# A nanobody against integration host factor subunit beta

A helical phenylalanine, flanked by leucines and isoleucines, marked the site on this target, the beta subunit of bacterial integration host factor. All structures and outcomes here were model predictions and may not describe real binding.

Target: MKKSQLIDQLVVEMEKMAIETNSKQKTEIARETVNLFFNSIKDAVGAGDRVEIRGFGSFSTKEYGKYVGRNPKTGEKVQVEPKKLPVFRPGRELREQVNENLDK

Starting nanobody: QVQLQESGGGLVQAGGSLRLSCAASGQTFSVLIMGWFRQAPGKEREFVALILIASGTTYYADSVQGRFTISRDNAETTVYLQMNSLKPEDTAVYYCAALAIDLNTRSVAYSYWGQGTQVTVSS

Predicted starting complex, target first:
């Protein structure tokens, strides 16, 4: 699912709720809302904070210190610089949902 | 899933004020928009006001613009509707609603509704 499809689904739900704004305004509200949701996660993870979403999972960072590795083509030692990686840890409910429809 | 509990309805004289509250509980992180709707007897439900939870941006129906104010308390996922200069035509059952992201892949957006609170404005 693309971000634009999520925005369209929010607009459809806003129409079902009979929210009385013009259709361009509904799209802008939905886009702003989606952007704020994901940007909040990105900003928190980028700052090294953890985001926990009940029923879904958590977003956080994992840090790696520098170490000496090997070039897989040449075998030569290389210095691997420190880095941080974003990680997502799915919650129990999401893991179970993925397995509910194994034969579908 | 999200549960909504309204409070603050009642009987008030024209020109008076009331303040409605709506407390959300459950998976409130997924709630993106909250709002108020109303339904008078024999009429279709109509939009009153909404607020974007993350930004606090508000939108109002023309019939209540300047008289009603929607606001939020982000700490408890609670929204309020301050109703001033009430008129008999404001008499209705007022419903709180929330638009949330469903993390199920079949549908990503859905709405939750409160049970409603009666507002009666006497002339």
């Amino acid at each position: 699912m693309k971000k634009s499809q999520l925005i369209d689904q929010l607009v459809v739900e806003m129409e079902k709720m009979a929210i009385e704004t013009n259709s361009k305004q509904k799209t802008e509200i939905a886009r702003e809302t989606v952007n704020l949701f994901f940007n909040s996660i990105k900003d928190a993870v980028g700052a090294g904070d953890r985001v926990e979403i009940r029923g879904f999972g958590s977003f956080s960072t994992k840090e790696y210190g520098k170490y000496v590795g090997r070039n897989p083509k040449t075998g030569e030692k290389v210095q691997v610089e420190p880095k941080k990686l974003p990680v997502f840890r799915p919650g129990r409910e999401l893991r179970e949902q993925v397995n509910e429809n194994l034969d579908k | 899933q999200v549960q909504l509990q309204e409070s603050g309805g009642g009987l008030v004289q024209a020109g008076g004020s009331l303040r409605l509250s709506c407390a959300a509980s459950g998976q409130t992180f997924s709630v993106l928009i909250m709002g108020w709707f109303r339904q008078a007897p024999g009429k279709e439900r109509e939009f009153v006001a909404l607020i974007l939870i993350a930004s606090g941006t508000t939108y109002y129906a023309d019939s209540v613009q300047g008289r009603f104010t929607i606001s939020r308390d982000n700490a408890e996922t609670t929204v309020y509707l301050q109703m001033n200069s009430l008129k008999p035509e404001d008499t209705a059952v007022y419903y709180c609603a929330a638009l949330a992201i469903d993390l199920n892949t079949r549908s990503v957006a859905y709405s939750y509704w409160g049970q409603g609170t009666q507002v009666t404005v006497s002339s």

Numbering ran sequentially along each chain, without an antibody scheme. Mutations and the residues they replaced belong to the nanobody, and their contact partners to the target. Each mutant was built from and compared with the working design, the best so far.

## 1. L50Y, Y110W

Leu50 in CDR2 rested on target Ile19, while Tyr110 in CDR3 grazed Glu13. Predicted affinity fell sharply. No reliable complex emerged, so crowding by the larger rings remained only a possibility.

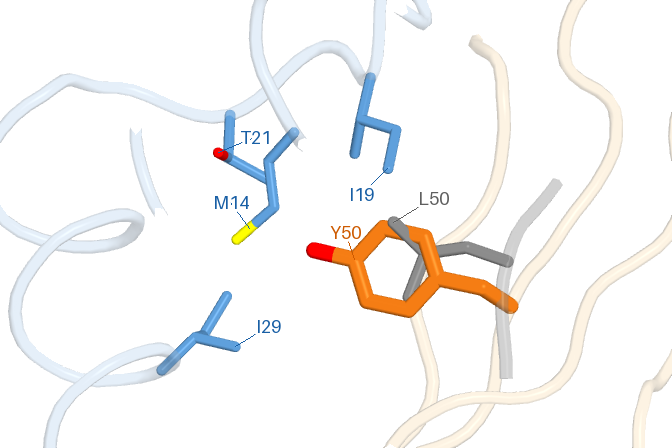
L50Y near Met14, Ile19, Thr21 and Ile29, with the old side chain gray, the new one orange and target residues blue. Only one of the repeated predictions is pictured each time, with dashes for its possible hydrogen bonds; a bond that most other predictions lack is treated as absent in the text.

## 2. S55A, N104D, Y110F

Ser55 in CDR2 hydrogen-bonded to target Glu32; in CDR3, Asn104 brushed Gln97 and Tyr110 brushed Glu13. By the model, this mutant was less likely to bind. Its placement was uncertain, leaving the cause open.

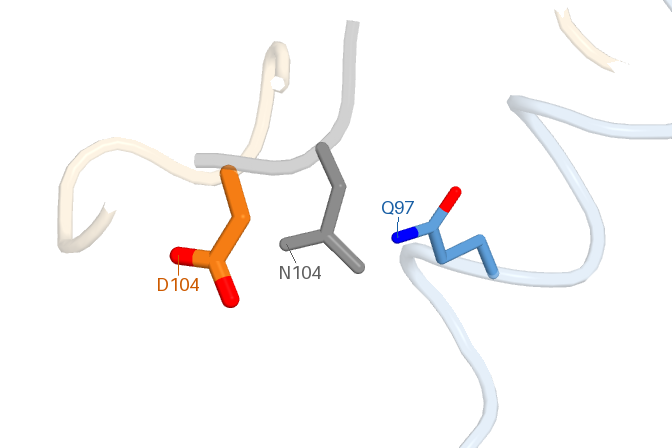
N104D beside target Gln97.

## 3. R106P, A109I

In CDR3, Arg106 had no stable partner and Ala109 touched target Leu10. Predicted affinity rose, and this became the working design. Pro106's backbone hydrogen-bonded to Gln9, and Ile109 spanned Leu6, Gln9, Leu10 and Glu13. Fuller coverage of that helix may have outweighed Ser111's lost bonds to Glu13.

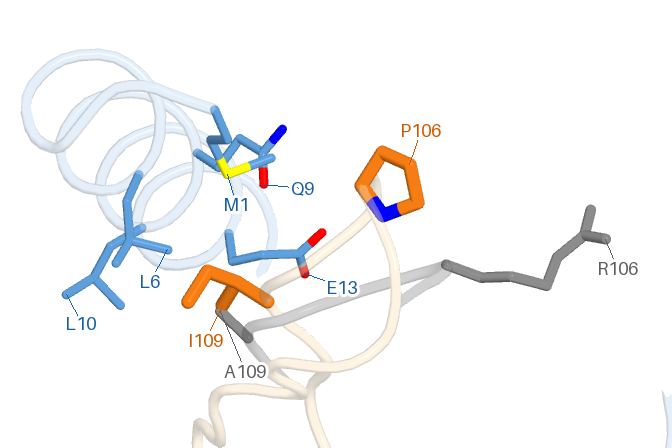
A109I and R106P with target Met1, Leu6, Gln9, Leu10 and Glu13.

## 4. A100V, N104G

Ala100 in CDR3 lacked a lasting contact, and Asn104 skimmed target Leu94 and Gln97. The model rated the mutant more likely to bind, so both mutations were kept. Neither new residue made substantial contact, but Ser111 regained a hydrogen bond to Glu13, suggesting an indirect loop adjustment.

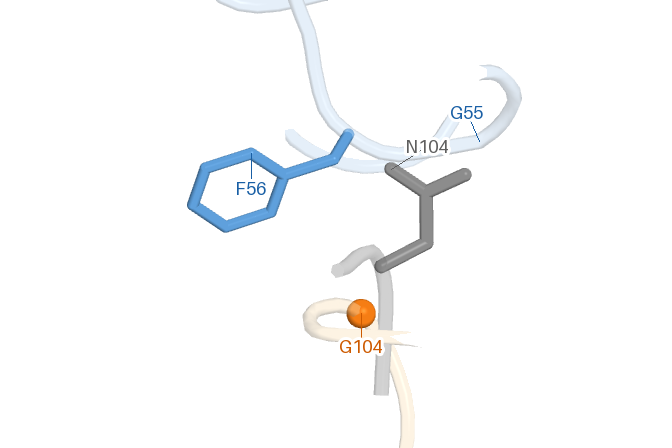
N104G near target Gly55 and Phe56, with the old binder overlaid on the new pose.

## 5. I33R, L50I, S55T

Ile33 in CDR1 lay against target Thr33, Leu50 against Ile19, and Ser55 now against Leu36. A steep fall in predicted affinity followed, with no dependable pose. Putting charge into a snug contact was one plausible cost.

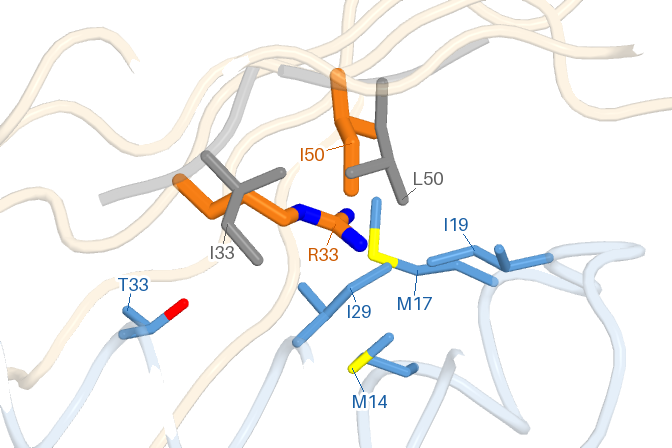
I33R and L50I among target Met14, Met17, Ile19, Ile29 and Thr33.

## 6. F29D, V31L, A54V

Phe29 in CDR1 covered target Phe37, Ile41, Val51 and Ile53. Val31 had no regular partner, and Ala54 in CDR2 met Leu36. Predicted affinity rose, and all three were carried forward. Asp29 retained Ile53 and hydrogen-bonded to Arg54's backbone, Val54 stayed on Leu36, and Leu31 remained unengaged. Nanobody Leu103 also reached Phe38 and Ile53, perhaps compensating for the missing ring.

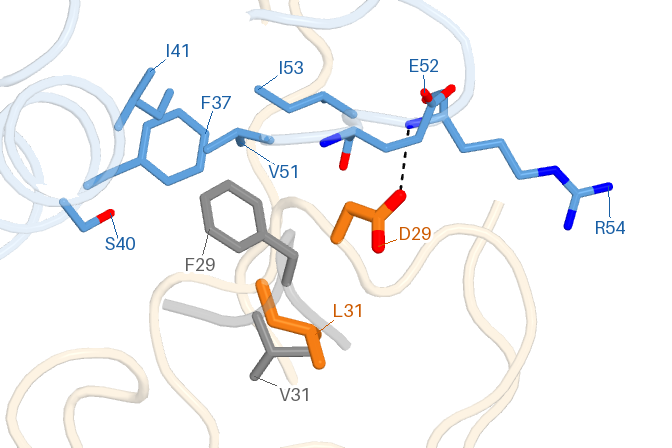
F29D and V31L near target Phe37, Ile41, Val51, Ile53 and Arg54.

## 7. L32Q, I33R, S111R

Leu32 in CDR1 contacted target Thr33 and Phe37, Ile33 shared Thr33, and Ser111 in CDR3 lightly touched Glu13 and Met17. The mutant was far less likely to bind, by the model. It found no convincing pose, possibly because polar groups suited the Thr33–Phe37 surface poorly.

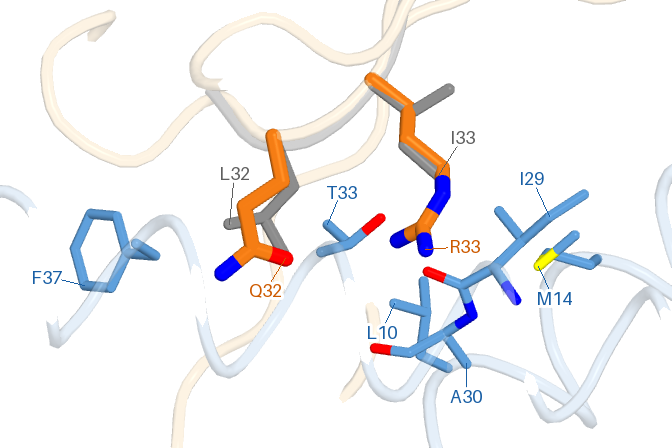
I33R and L32Q overlaid on the earlier pose, near target Leu10, Thr33 and Phe37.

## 8. I101L, V108G

In CDR3, Ile101 sat against target Leu6 and Phe37, while Val108 grazed Gln9. Predicted affinity fell. Leu101 kept both partners and Gly108 brushed Leu6, but Leu103 left Phe37 and Ile53. Glycine may have loosened the loop.

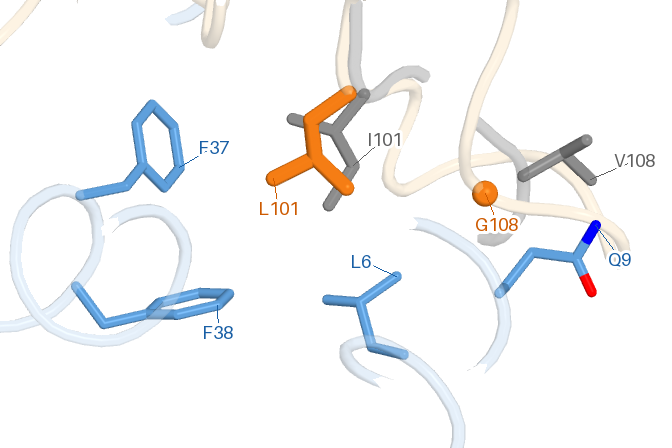
I101L and V108G with target Leu6, Gln9, Phe37 and Phe38.

## 9. L32E, L50S, L103Y, G104A

Leu32 touched target Thr33 and Phe37, and Leu50 touched Ile19. Leu103 nestled among Phe37, Phe38, Ile53 and Phe56, with Gly104 skimming Phe56 and Gln97. Binding became much less likely in the model, and the pose was unresolved. Three leucines with nonpolar partners had gone together, so none could be singled out.

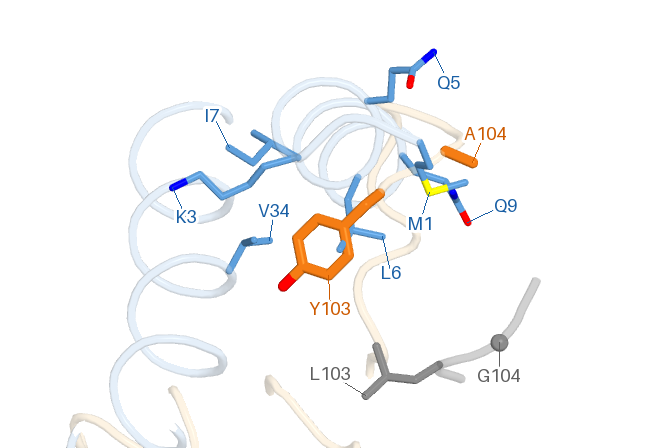
L103Y and G104A overlaid on the earlier pose, near target Met1, Leu6, Gln9 and Val34.

## 10. I53W, S55D, I101L, P106R

In CDR2, Ile53 had no consistent partner and Ser55 met target Leu36. Ile101 contacted Leu6 and Phe37, while Pro106 brushed Met1 and Gln97. Predicted affinity rose, giving a new working design. Trp53 and Arg106 made no steady contact, Leu101 kept its partners, and Asp55 held Leu36 despite sitting near like-charged Glu32. These contacts explained little, though nanobody Phe47 and Tyr59 gained Thr21, and Asp29 settled against Arg54.

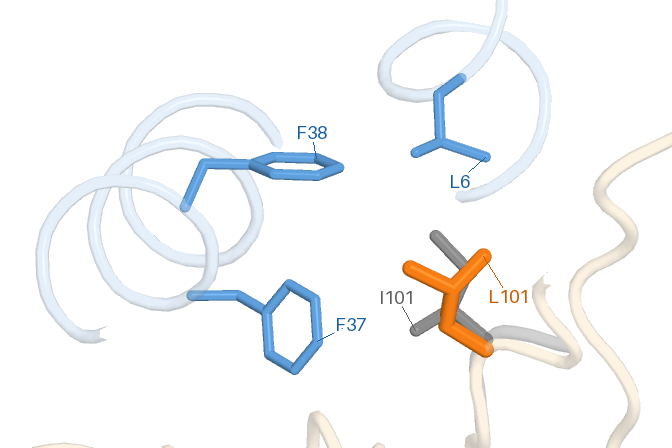
I101L beside target Leu6, Phe37 and Phe38.

## 11. G26V, D29E, A97Y

Gly26's backbone in CDR1 hydrogen-bonded to target Arg54. Asp29 touched Ile53 and held Arg54 by a salt bridge and a backbone hydrogen bond, while Ala97 in CDR3 grazed Met17. Predicted affinity dropped steeply, leaving no trustworthy pose. The fit around Arg54 may have been disturbed.

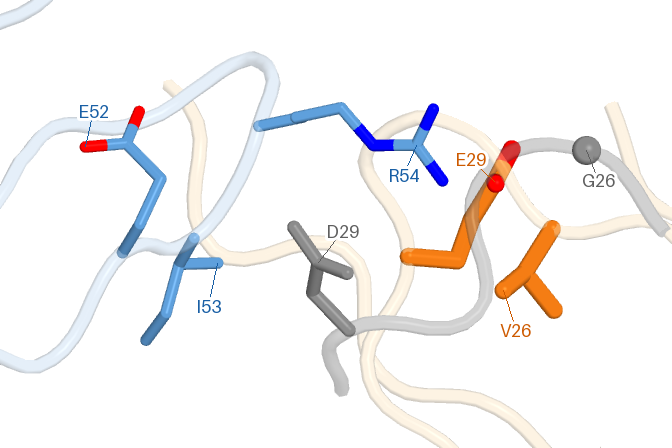
D29E and G26V overlaid on the earlier pose, beside target Glu52, Ile53 and Arg54.

## 12. D29E, I109Y

Asp29 engaged target Ile53 and Arg54; Ile109 lay along Leu6, Gln9 and Leu10. The model judged binding far less likely. Glu29 preserved the salt bridge but lost the packing and backbone bond, suggesting that charge alone was insufficient. Tyr109 added Glu13 and a bond to Leu6's backbone, yet its bulk may have shifted the nanobody, which lost contacts with Thr21 and Thr33.

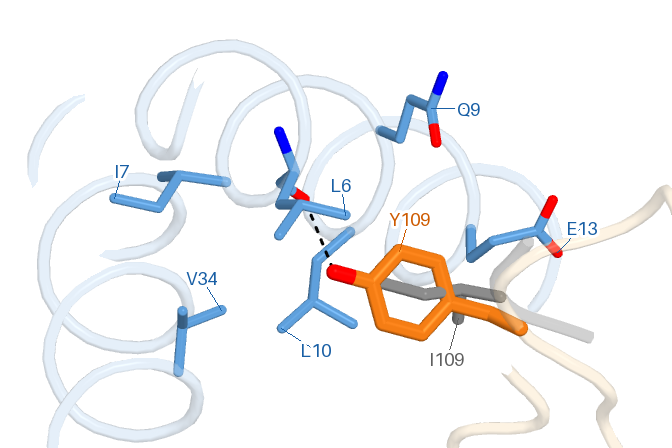
I109Y among target Leu6, Gln9, Leu10 and Glu13.

## 13. S30I, V54M, S111R

Ser30 in CDR1 touched target Phe37, Val54 touched Leu36, and Ser111 touched Met17. Predicted affinity declined. Ile30 added Ile53, Met54 added Phe37, and Arg111 paired with Glu13 but approached positively charged Lys16. Larger side chains may have displaced CDR1, since Gly26 lost Arg54, Asp29 lost Ile53 and Leu32 lost Phe37.

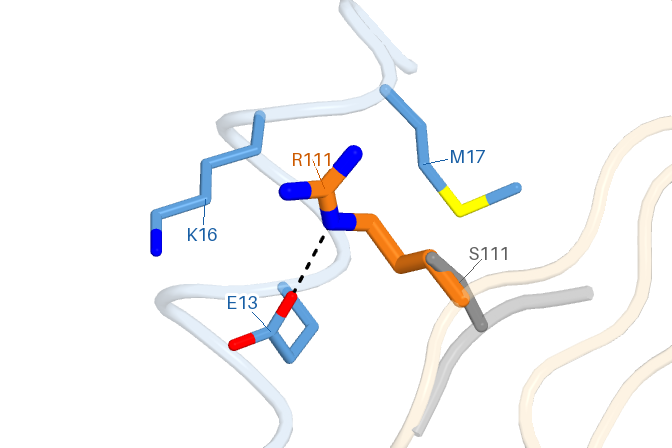
S111R with target Glu13, Lys16 and Met17.

## 14. Y59W, L99N, L101F

Tyr59 in CDR2 contacted target Thr21, Lys24 and Ile29 and hydrogen-bonded to Lys24 and Glu32. Leu99 in CDR3 covered Leu10, Glu13 and Met17, and Leu101 met Leu6 and Phe37. The fall in predicted affinity was large. Phe101 added Phe38, but Trp59 retained only Ile29 and Asn99 only Leu10. Losing the tyrosine hydroxyl and the leucine's nonpolar surface could both have mattered.

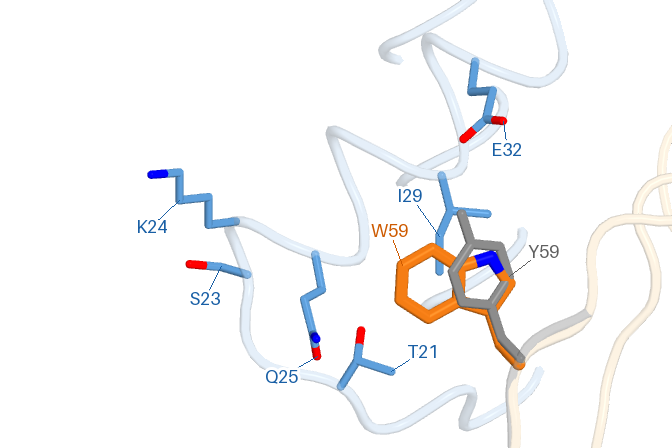
Y59W near target Thr21, Lys24, Ile29 and Glu32.

## 15. D29F, S30G, S111N

Asp29 held target Ile53 and Arg54, Ser30 met Phe37, and Ser111 met Met17. By the model, binding was less likely. Phe29 recovered its earlier hydrophobic patch without engaging Arg54, Gly30 only brushed Phe37, and Asn111 hydrogen-bonded to Glu13. The polar anchor may have been worth more than the ring.

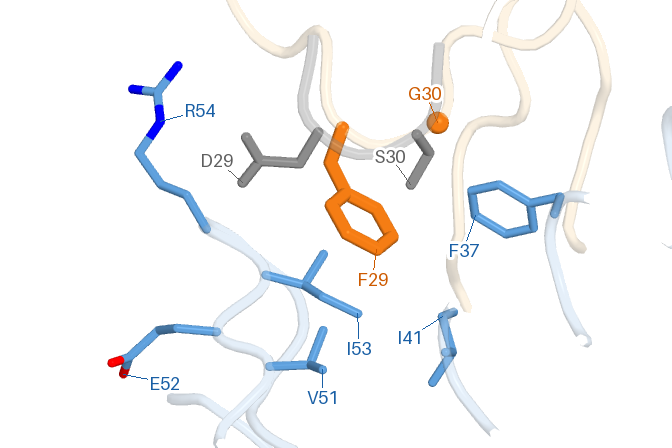
D29F and S30G near target Phe37, Ile41, Val51, Ile53 and Arg54.

## 16. L50G, D55Q

Leu50 rested on target Ile19, and Asp55 on Leu36 near Glu32. Predicted affinity fell heavily. Gln55 kept Leu36 without the charge repulsion, but Gly50 lost Ile19, and nanobody Phe47 and Tyr59 left Thr21. A cavity at position 50 was the likelier cause.

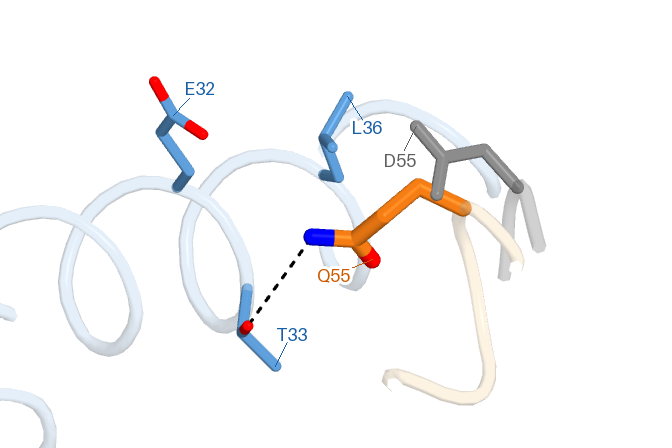
D55Q beside target Glu32, Thr33 and Leu36.

## 17. D29N, D55Y, L99I, L103G

Asp29 engaged target Ile53 and Arg54, and Asp55 touched Leu36. Leu99 covered Leu10, Glu13 and Met17, while Leu103 met Phe37, Ile53 and Phe56. This mutant was much less likely to bind, according to the model. Asn29 bonded to Glu52's backbone instead, Tyr55 kept Leu36, Ile99 lost Glu13, and Gly103 made only glancing contacts. Removing both a salt bridge and a hydrophobic anchor probably contributed.

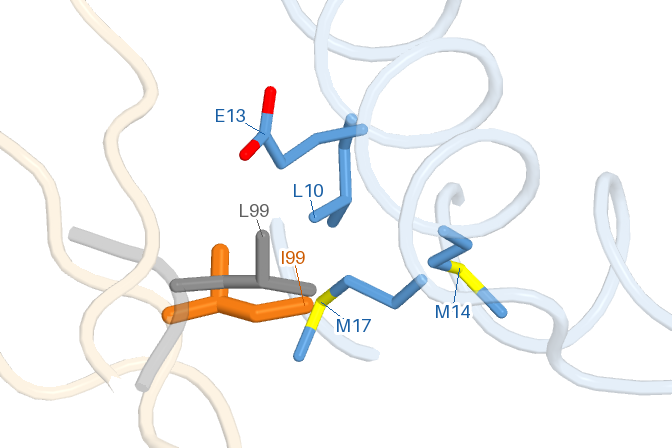
L99I among target Leu10, Glu13, Met14 and Met17.

## What the target wants

Mutant 10 was the best overall, with a confidently modelled interface and far higher predicted affinity than the start. It carried F29D, V31L, I53W, A54V, S55D, A100V, I101L, N104G and A109I.

Final nanobody: QVQLQESGGGLVQAGGSLRLSCAASGQTDSLLIMGWFRQAPGKEREFVALILWVDGTTYYADSVQGRFTISRDNAETTVYLQMNSLKPEDTAVYYCAALVLDLGTRSVIYSYWGQGTQVTVSS

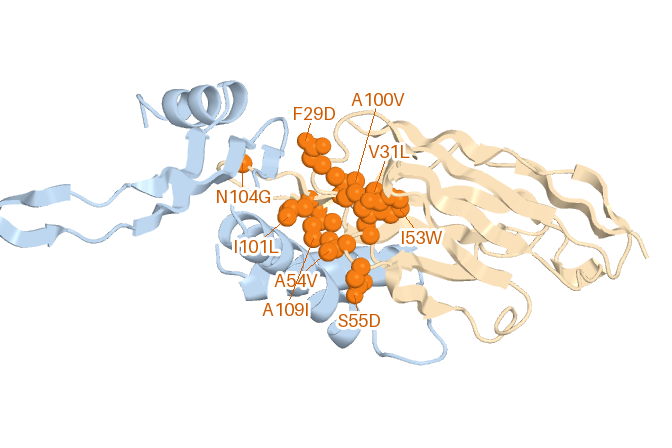
The final complex, with the target pale blue, the nanobody pale orange and side chains differing from the start as orange spheres.

The predictions favored medium-sized aliphatic side chains across the core: nanobody Leu32, Leu101 and Leu103 around target Phe37, Ile33 on Thr33, Leu99 and Ile109 along the helix bearing Leu10, and Leu50 on Ile19. Nanobody framework aromatics Phe37, Phe47 and Trp113 covered target Met17 and Ile19 between them.

At the edges, they favored a short acidic residue at nanobody position 29, working with Gly26's backbone on target Arg54, and a tyrosine at 59 whose hydroxyl could reach toward Lys24 and Glu32.

They argued against polar replacements at nanobody positions 32, 33 and 99, replacing Leu50 or Leu103, lengthening Asp29, and adding bulk that displaced existing contacts. Because mutations always came in groups, each of these preferences remained an inference.